The target is a glyoxalase-like domain-containing protein from Actinomycetes, and the sequence used here may be just one domain of it.

Target sequence: MPHRSRLAVLLLDLPPAHHAAGTAFWAGATGRTAAPDPADDSWASLGSLAGGLHLEVQRTGEGTPPRWHVDVETDDVPAEVARLETLGARRLADMGSFWQMTDPAGLVFCVVGVQTGEAFERYAVAWP

The site combines strands and loops. It includes the target's stretch from L92 to F98, a strand surface bearing V9, W43, H54 and E56, an acidic loop with D37 and D40, and the segments G61 to R67 and V112 to T116.

The binder is a 122-residue nanobody that starts as: EVQLVESGGRLVRTGGSLRLSCAASGFISDIPSVGWFRQAPGKEREVVAAIQVDDGRTWHADSVKGRFTISRDNAKNTVYLQMNSLKPEDTAVYYCAAVGRRTSGGLLRMYWGQGTQVTVSS

Computed backbone of the complex, before any changes:
């Protein structure tokens, strides 16, 4: 089934103990200013990188490890999950609105519906 | 601000049952799904079960299938985890997490509660 996908979001997951310092570090490291969400301060944007890739910071739960993960956005979540499985990904959880998966090495990532509008149209890769 | 409040965690004996609750409050424009996660000491957090809000479809991890059931009260913004046939390896802090959007078509986000301790004794 033809469909499109791309890496859309690079997320920095930071527990409360490291959230302020880690956000400040990565804002400085990338030459950006953190823009906290005015309605939800657990979330902050560091802006868009080349290719329309969003750089985001999320405050996670206490005791969770700091980590990076990526979101793959697609116009057909079932088709993209199936395609990634042929490449060796494994399903972890059907969260309804997205699938949580691992790559063959065990790195966690998410497959989500289109979130970035025009950036998706401009940069997504088509698959037969 | 978004708040998720877990409740119901306590000490139970092996083979016992326990029901966890997760209530969401605060400003979230859309919550398409809710999940239960757990973290045992020294282990990474793992997903246990999830439910899709609009159609009620559920998913359960293999380690808990047949023993745990996620459900939602249609009249309340509350999600439950019914835990039966509990084993010592189910001992963990259990976290509720909601997946939601700030606005329609916006980035999906996960919102976490502070957790509730479940301890299963031999």
């Amino acid at each position: 089934m033809p469909h499109r996908s791309r890496l859309a979001v690079l997320l920095l997951d930071l527990p409360p103990a490291h959230h302020a310092a880690g956000t400040a570090f990565w804002a400085g490291a990338t030459g950006r200013t953190a823009a906290p969400d005015p309605a939800d301060d657990s979330w902050a944007s560091l802006g868009s990188l080349a290719g329309g890739l969003h750089l985001e910071v999320q405050r996670t739960g206490e005791g969770t490890p700091p980590r990076w993960h990526v979101d793959v956005e697609t116009d057909d979540v079932p088709a993209e999950v199936a395609r990634l499985e042929t490449l060796g990904a494994r399903r972890l959880a059907d969260m309804g609105s997205f699938w949580q998966m691992t790559d063959p090495a065990g790195l966690v990532f998410c497959v989500v519906g289109v979130q970035t509008g025009e950036a998706f149209e401009r940069y997504a890769v088509a698959w037969p | 601000e978004v708040q998720l409040v877990e409740s119901g965690g306590r000490l139970v004996r092996t083979g016992g049952s326990l029901r966890l609750s997760c209530a969401a409050s605060g400003f979230i424009s859309d919550i398409p799904s809710v999940g239960w996660f757990r973290q045992a000491p020294g282990k990474e957090r793992e997903v246990v079960a999830a439910i899709q809000v609009d159609d009620g479809r559920t998913w359960h991890a293999d380690s808990v299938k047949g023993r745990f059931t996620i459900s939602r009260d249609n009249a309340k913004n509350t999600v439950y985890l019914q835990m039966n046939s509990l084993k010592p390896e189910d001992t963990a802090v259990y976290y509720c997490a909601a997946v939601g959007r700030r606005t329609s078509g916006g980035l999906l986000r996960m919102y976490w509660g502070q957790g509730t301790q479940v301890t299963v004794s031999s």

Numbering runs sequentially along each chain and follows no antibody scheme. Every structure and binding change below comes from a computational assessment of predicted interfaces, and none is measured. Each variant is compared with the reference, meaning the best design so far. Initially that is the starting nanobody, which the model cannot place on the target with confidence.

T103→E/R109→K, both in CDR3, improves predicted binding. The nanobody now has a credible pose, in which its K109 lies against the target's D40 and W43, forms a salt bridge with D40 and hydrogen bonds to S42. Its E103 only grazes target A39. Lysine plausibly suits this spot, offering a charged tip to the acidic loop and a hydrocarbon stem to the tryptophan. But arginine is positive too, and with no earlier pose to compare, neither mutation can take sole credit. The pair becomes the reference.

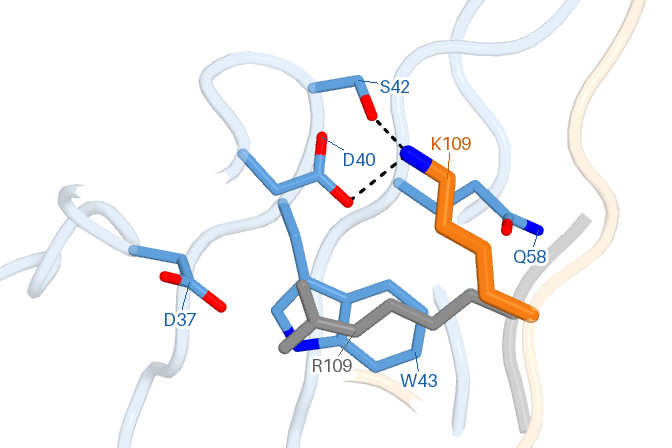
R109→K near target D37, D40, S42 and W43, with the old side chain in gray, the new one in orange and target residues in blue. Here and below, any dashes link polar atoms that lie close in one sampled model; the discussion ignores those that don't recur across predictions.

Introduce Q52→N in CDR2 and what you get is an improvement in modelled binding. Glutamine simply rests against the target's G96, whereas asparagine keeps that contact and adds a hydrogen bond to the G96 backbone. Binder R57 now bonds to that backbone too, and binder S33 gains contact with G96 and a hydrogen bond to target S97. Glycine leaves its backbone accessible, and an amide one carbon shorter may let the nanobody settle closer to it. N52 is kept.

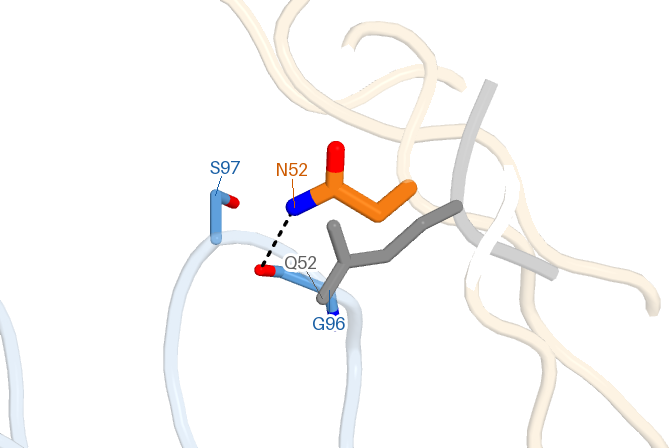
Q52→N beside the target's G96 and S97.

The P32→L/G100→A variant's predicted affinity for the target increases. In CDR1, leucine sits against target S97 just as proline does, while CDR3 position 100 has no lasting contact as either residue. Binder R45 actually loses its contact with target G61, so the contacts don't explain the gain. Removing a proline and a glycine changes which backbone shapes the loops prefer, which might be the cause. Both mutations carry forward.

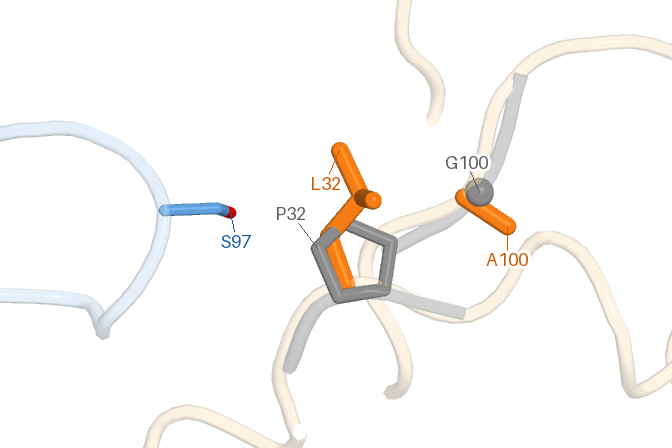
P32→L and G100→A, shown with target S97.

Per the model, L107→Y in CDR3 probably lowers affinity for the target. Leucine nestles among the target's V9, H54, E56 and Q115. Tyrosine retains those neighbours, reaches target W43 and hydrogen bonds to H54, but over in CDR1, S33 loses its bond to the backbone of target S97. My reading is that the larger ring nudges the nanobody out of position, so extra local contacts come at a cost elsewhere. The reference keeps leucine.

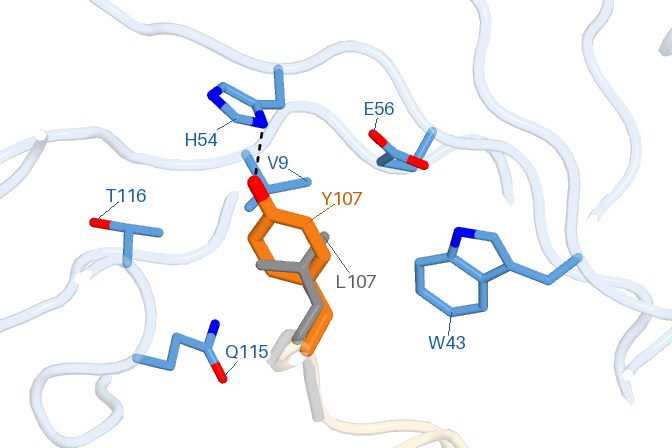
L107→Y among target V9, W43, H54, E56 and Q115.

With D30→P/S104→T, computed binding improves. Position 30 in CDR1 makes no persistent target contact before or after, and threonine at CDR3 position 104 preserves serine's hydrogen bond to target D37. Nothing in those contacts accounts for the result. Proline and the branched threonine could stiffen their loops, or dropping a negative charge could help near an acidic site, but this variant cannot separate those ideas. Both join the reference.

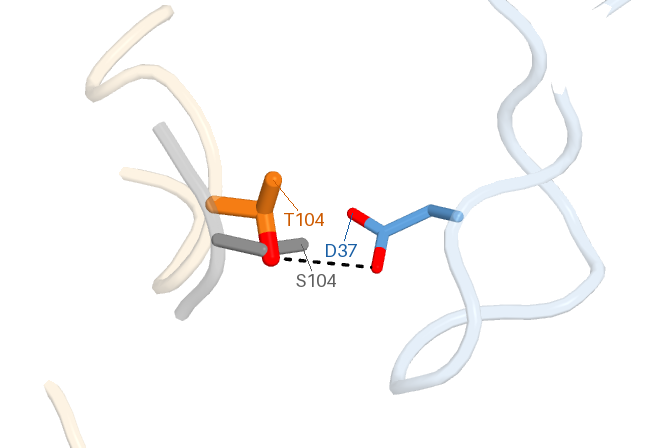
S104→T next to the target's D37.

Between the reference and the D55→S/G105→T variant, neither is clearly the better predicted binder. CDR2 position 55 has no stable hold on the target with either side chain. In CDR3, threonine brushes target Q115 where glycine has no regular partner, and binder K109 loses its hydrogen bond to target S42. These look like minor adjustments, and neither mutation is adopted.

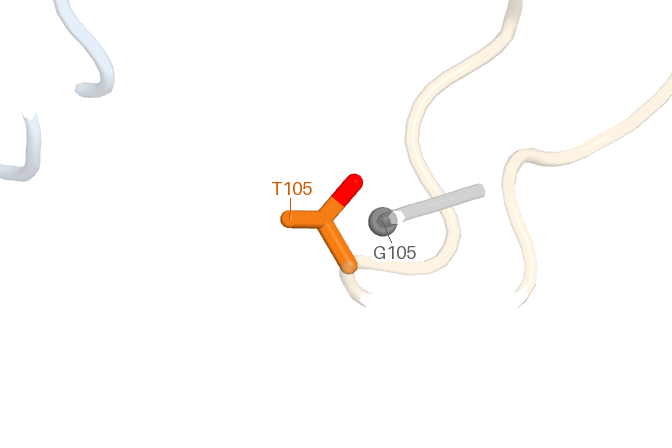
G105→T, with no target residue near enough to be drawn.

V99→T/R101→H, both in CDR3, has essentially no effect on predicted binding. Threonine has much the same shape as valine and leans on target F98 in its place. Histidine gives up arginine's hydrogen bond to the backbone of target V114 and only skims Q115, which arginine lies against. The salt bridge from framework E44 to target R67 also disappears. Apparently these polar contacts are worth little, perhaps because water substitutes readily for them. The reference stands.

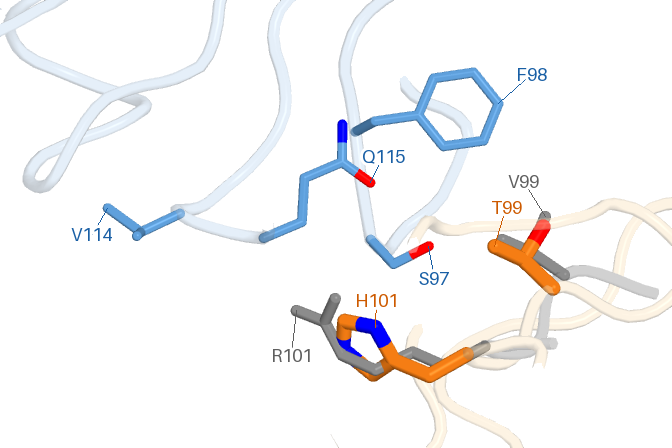
V99→T and R101→H with target S97, F98, V114 and Q115.

Put A50→L into CDR2 and you get a steep decline in predicted binding. Alanine's methyl group sits directly against the target's M95, and with leucine there the model no longer finds a reliable pose. That leaves no new contacts to inspect. The likely explanation is that leucine fills space the methionine needs, since added hydrophobic bulk helps only where there is room for it. Alanine stays.

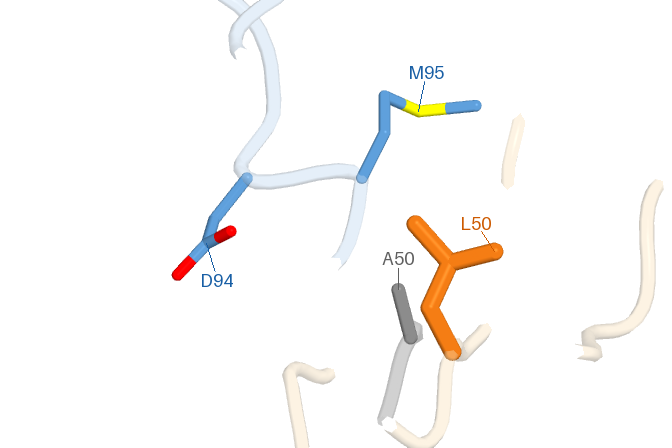
A50→L beside target D94 and M95.

With G105→T alone, modelled affinity for the target is maintained. Threonine again makes a glancing contact with target Q115 that glycine lacks, and this time binder R102 gains a salt bridge to target E56. The new ion pair brings no evident benefit, possibly because charged groups must shed water to meet. The reference retains glycine.

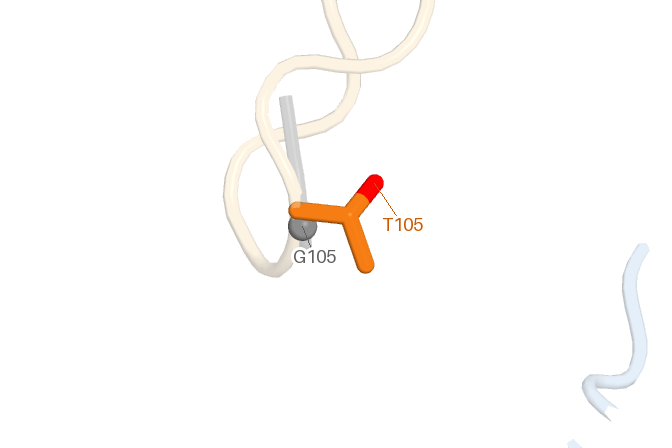
G105→T as a single mutation, with no target residue within drawing range.

According to the model, V34→N/M110→L probably does not alter affinity for the target. Neither valine nor asparagine at CDR1 position 34 engages the target consistently. At CDR3 position 110, leucine takes over methionine's contact with target F98, which suggests that either nonpolar side chain can cover the aromatic ring. The pair is not carried forward.

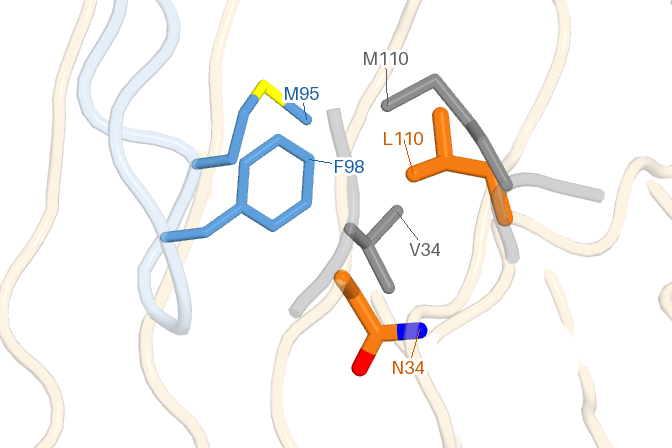
M110→L and V34→N, shown with target M95 and F98.

As for W59→N/R102→L, predicted binding suffers. In CDR2, tryptophan covers target A93 and D94, while asparagine reaches only D94, albeit with a hydrogen bond. In CDR3, leucine preserves arginine's contact with target W43 but cannot replace its salt bridge to D37. The changes spread: binder V47 shifts from target M95 to A93, binder M110 picks up M95, binder L32 leaves target S97, and the bridge from binder E44 to target R67 breaks. Losing either the broad ring or the positive charge could be responsible. Both mutations are dropped.

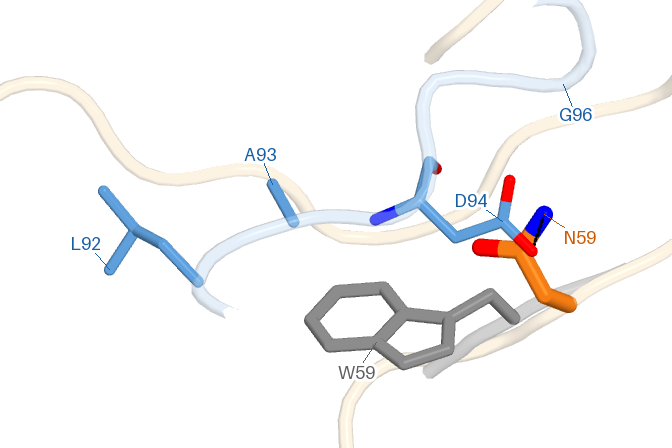
W59→N near target L92, A93, D94 and G96.

Of the reference and the CDR2 variant R57→K/W59→Y, the better binder is expected to be the reference. Arginine both pairs with target D94 and hydrogen bonds to the G96 backbone, whereas lysine holds on to nothing consistently. Tyrosine keeps tryptophan's contacts with target A93 and D94 and adds a bond to the L92 backbone. Binder V47 also gains A93, and binder E44 again parts from target R67. I suspect the lysine, which lacks arginine's broad, forked hydrogen-bonding head, although the paired change leaves that unproven. R57 and W59 remain.

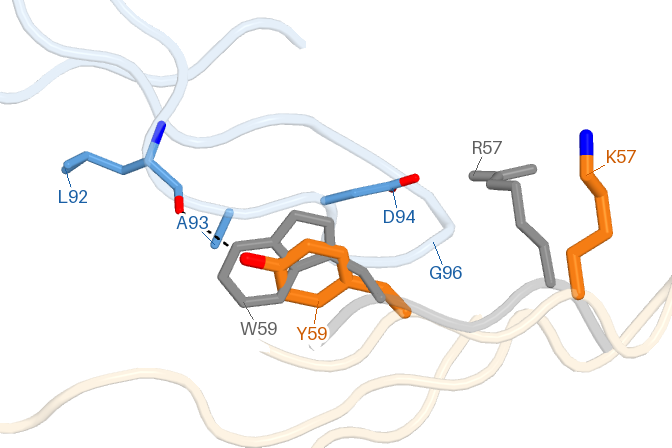
R57→K and W59→Y alongside target L92, A93, D94 and G96.

R101→N leaves computed binding about where it is. The shorter CDR3 side chain loses both the hydrogen bond to the target's V114 backbone and the contact with Q115, and finds no replacement. Together with the histidine variant, this suggests that the arginine contributes little despite touching the target. The reference is unchanged.

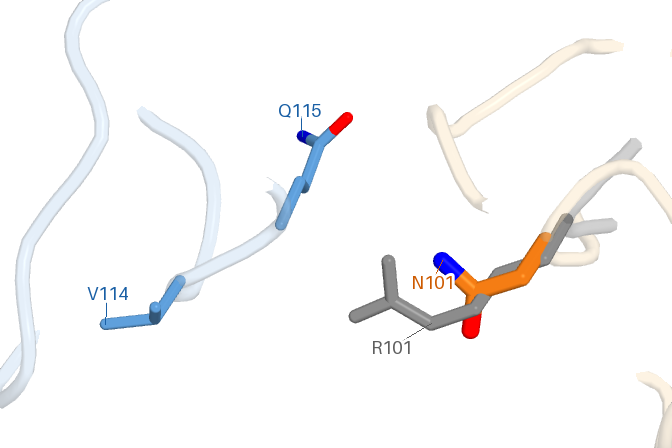
R101→N with the target's V114 and Q115.

Make A50→T and you see no real shift in predicted binding. Threonine keeps alanine's contact with target M95 and adds a hydrogen bond to the D94 backbone. Binder M110 moves from target F98 to M95, and binder E44 loses its bridge to target R67. Set beside the leucine result, this implies that the position has room for a small branched side chain, with no net reward for it. Alanine is retained.

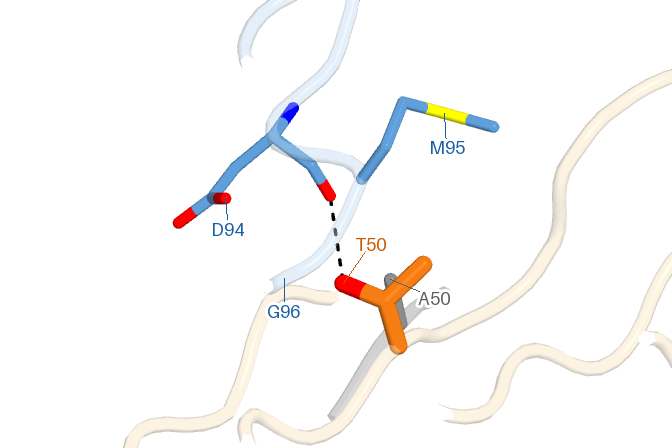
A50→T next to target D94, M95 and G96.

The G105→D variant's modelled affinity for the target rises. Locally that is surprising, because a glycine with no regular partner becomes a carboxylate close to target E56, where like charges should repel. The gains lie elsewhere in CDR3: R102 bridges to target E56, L108 meets target F98, and K109 gains a salt bridge to target D37 while losing its bond to S42. Aspartate may favor a loop shape that presents these neighbours better. The E56 bridge is unlikely to be the whole story, since it also appears with threonine here to no advantage. D105 enters the reference.

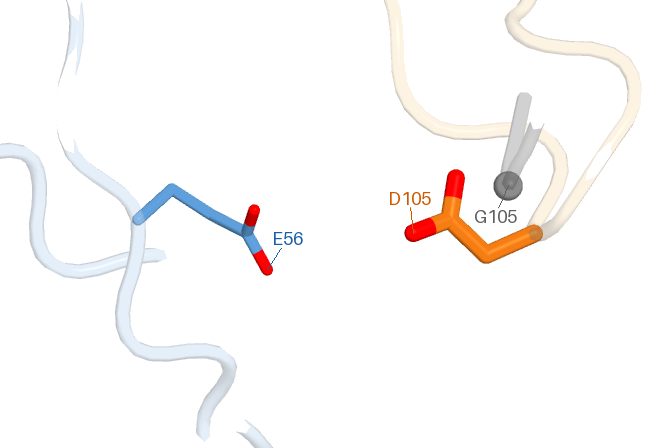
G105→D and the target's E56.

By the model's estimate, N52→D/G106→E probably reduces affinity for the target. In CDR2, aspartate still touches target G96 but loses the backbone hydrogen bond, consistent with a carboxylate being unable to donate one as an amide does. In CDR3, glutamate makes fuller contact with target Q115 than glycine. Meanwhile binder R102 loses its bridge to target D37, binder L107 loses target V9, and binder D105 is no longer close to target E56. Either mutation could be at fault, and both add negative charge facing an acidic site. Neither is kept.

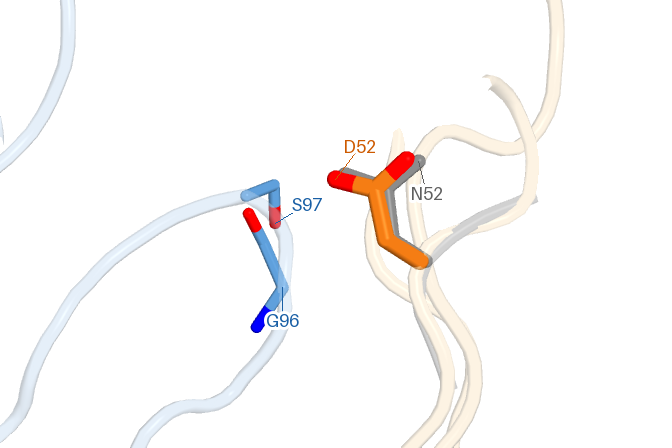
N52→D beside target G96 and S97.

The best design overall is therefore D30→P/P32→L/Q52→N/G100→A/T103→E/S104→T/G105→D/R109→K. It has a confidently modelled interface and is predicted to bind far better than the starting nanobody.

Final sequence: EVQLVESGGRLVRTGGSLRLSCAASGFISPILSVGWFRQAPGKEREVVAAINVDDGRTWHADSVKGRFTISRDNAKNTVYLQMNSLKPEDTAVYYCAAVARRETDGLLKMYWGQGTQVTVSS

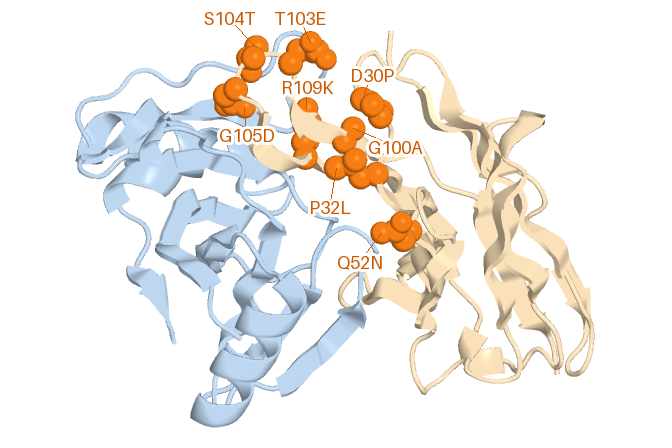
The whole final complex, with the target in pale blue, the binder in pale orange and side chains that differ from the start as orange spheres.

What the predictions favor on this target is, first, a close fit around its A93 to F98 stretch. Target M95 wants nonpolar neighbours, supplied by the binder's framework F37 and V47 and by a small residue at 50, either alanine or threonine. Target G96 and S97 want hydrogen-bonding partners, supplied by binder S33, N52 and R57. Keep that arginine, which also pairs with target D94, and a broad aromatic at binder 59, bearing in mind that the evidence for these two comes from paired mutations.

Second, the predictions favor a CDR3 that combines positive charge with moderately sized hydrophobic residues. Binder R102 and K109 address the target's D37, D40 and E56 between them while lying against W43, and a hydroxyl at binder 104 bonds to D37. Binder L107 fits the surface around target V9 and H54, and binder L108 covers target F98 and V112. Aspartate is preferred at binder 105, apparently for indirect reasons, while binder positions 34, 55, 99, 101 and 110 tolerate the substitutions tried.

Avoid leucine-sized bulk at binder 50 and tyrosine at 107, and be wary of changes that remove the hydrogen-bond donors facing target G96 or the salt bridges to the acidic loop. Judge any new hydrogen bond by what happens to the rest of the interface, because in these predictions gaining one often fails to improve binding.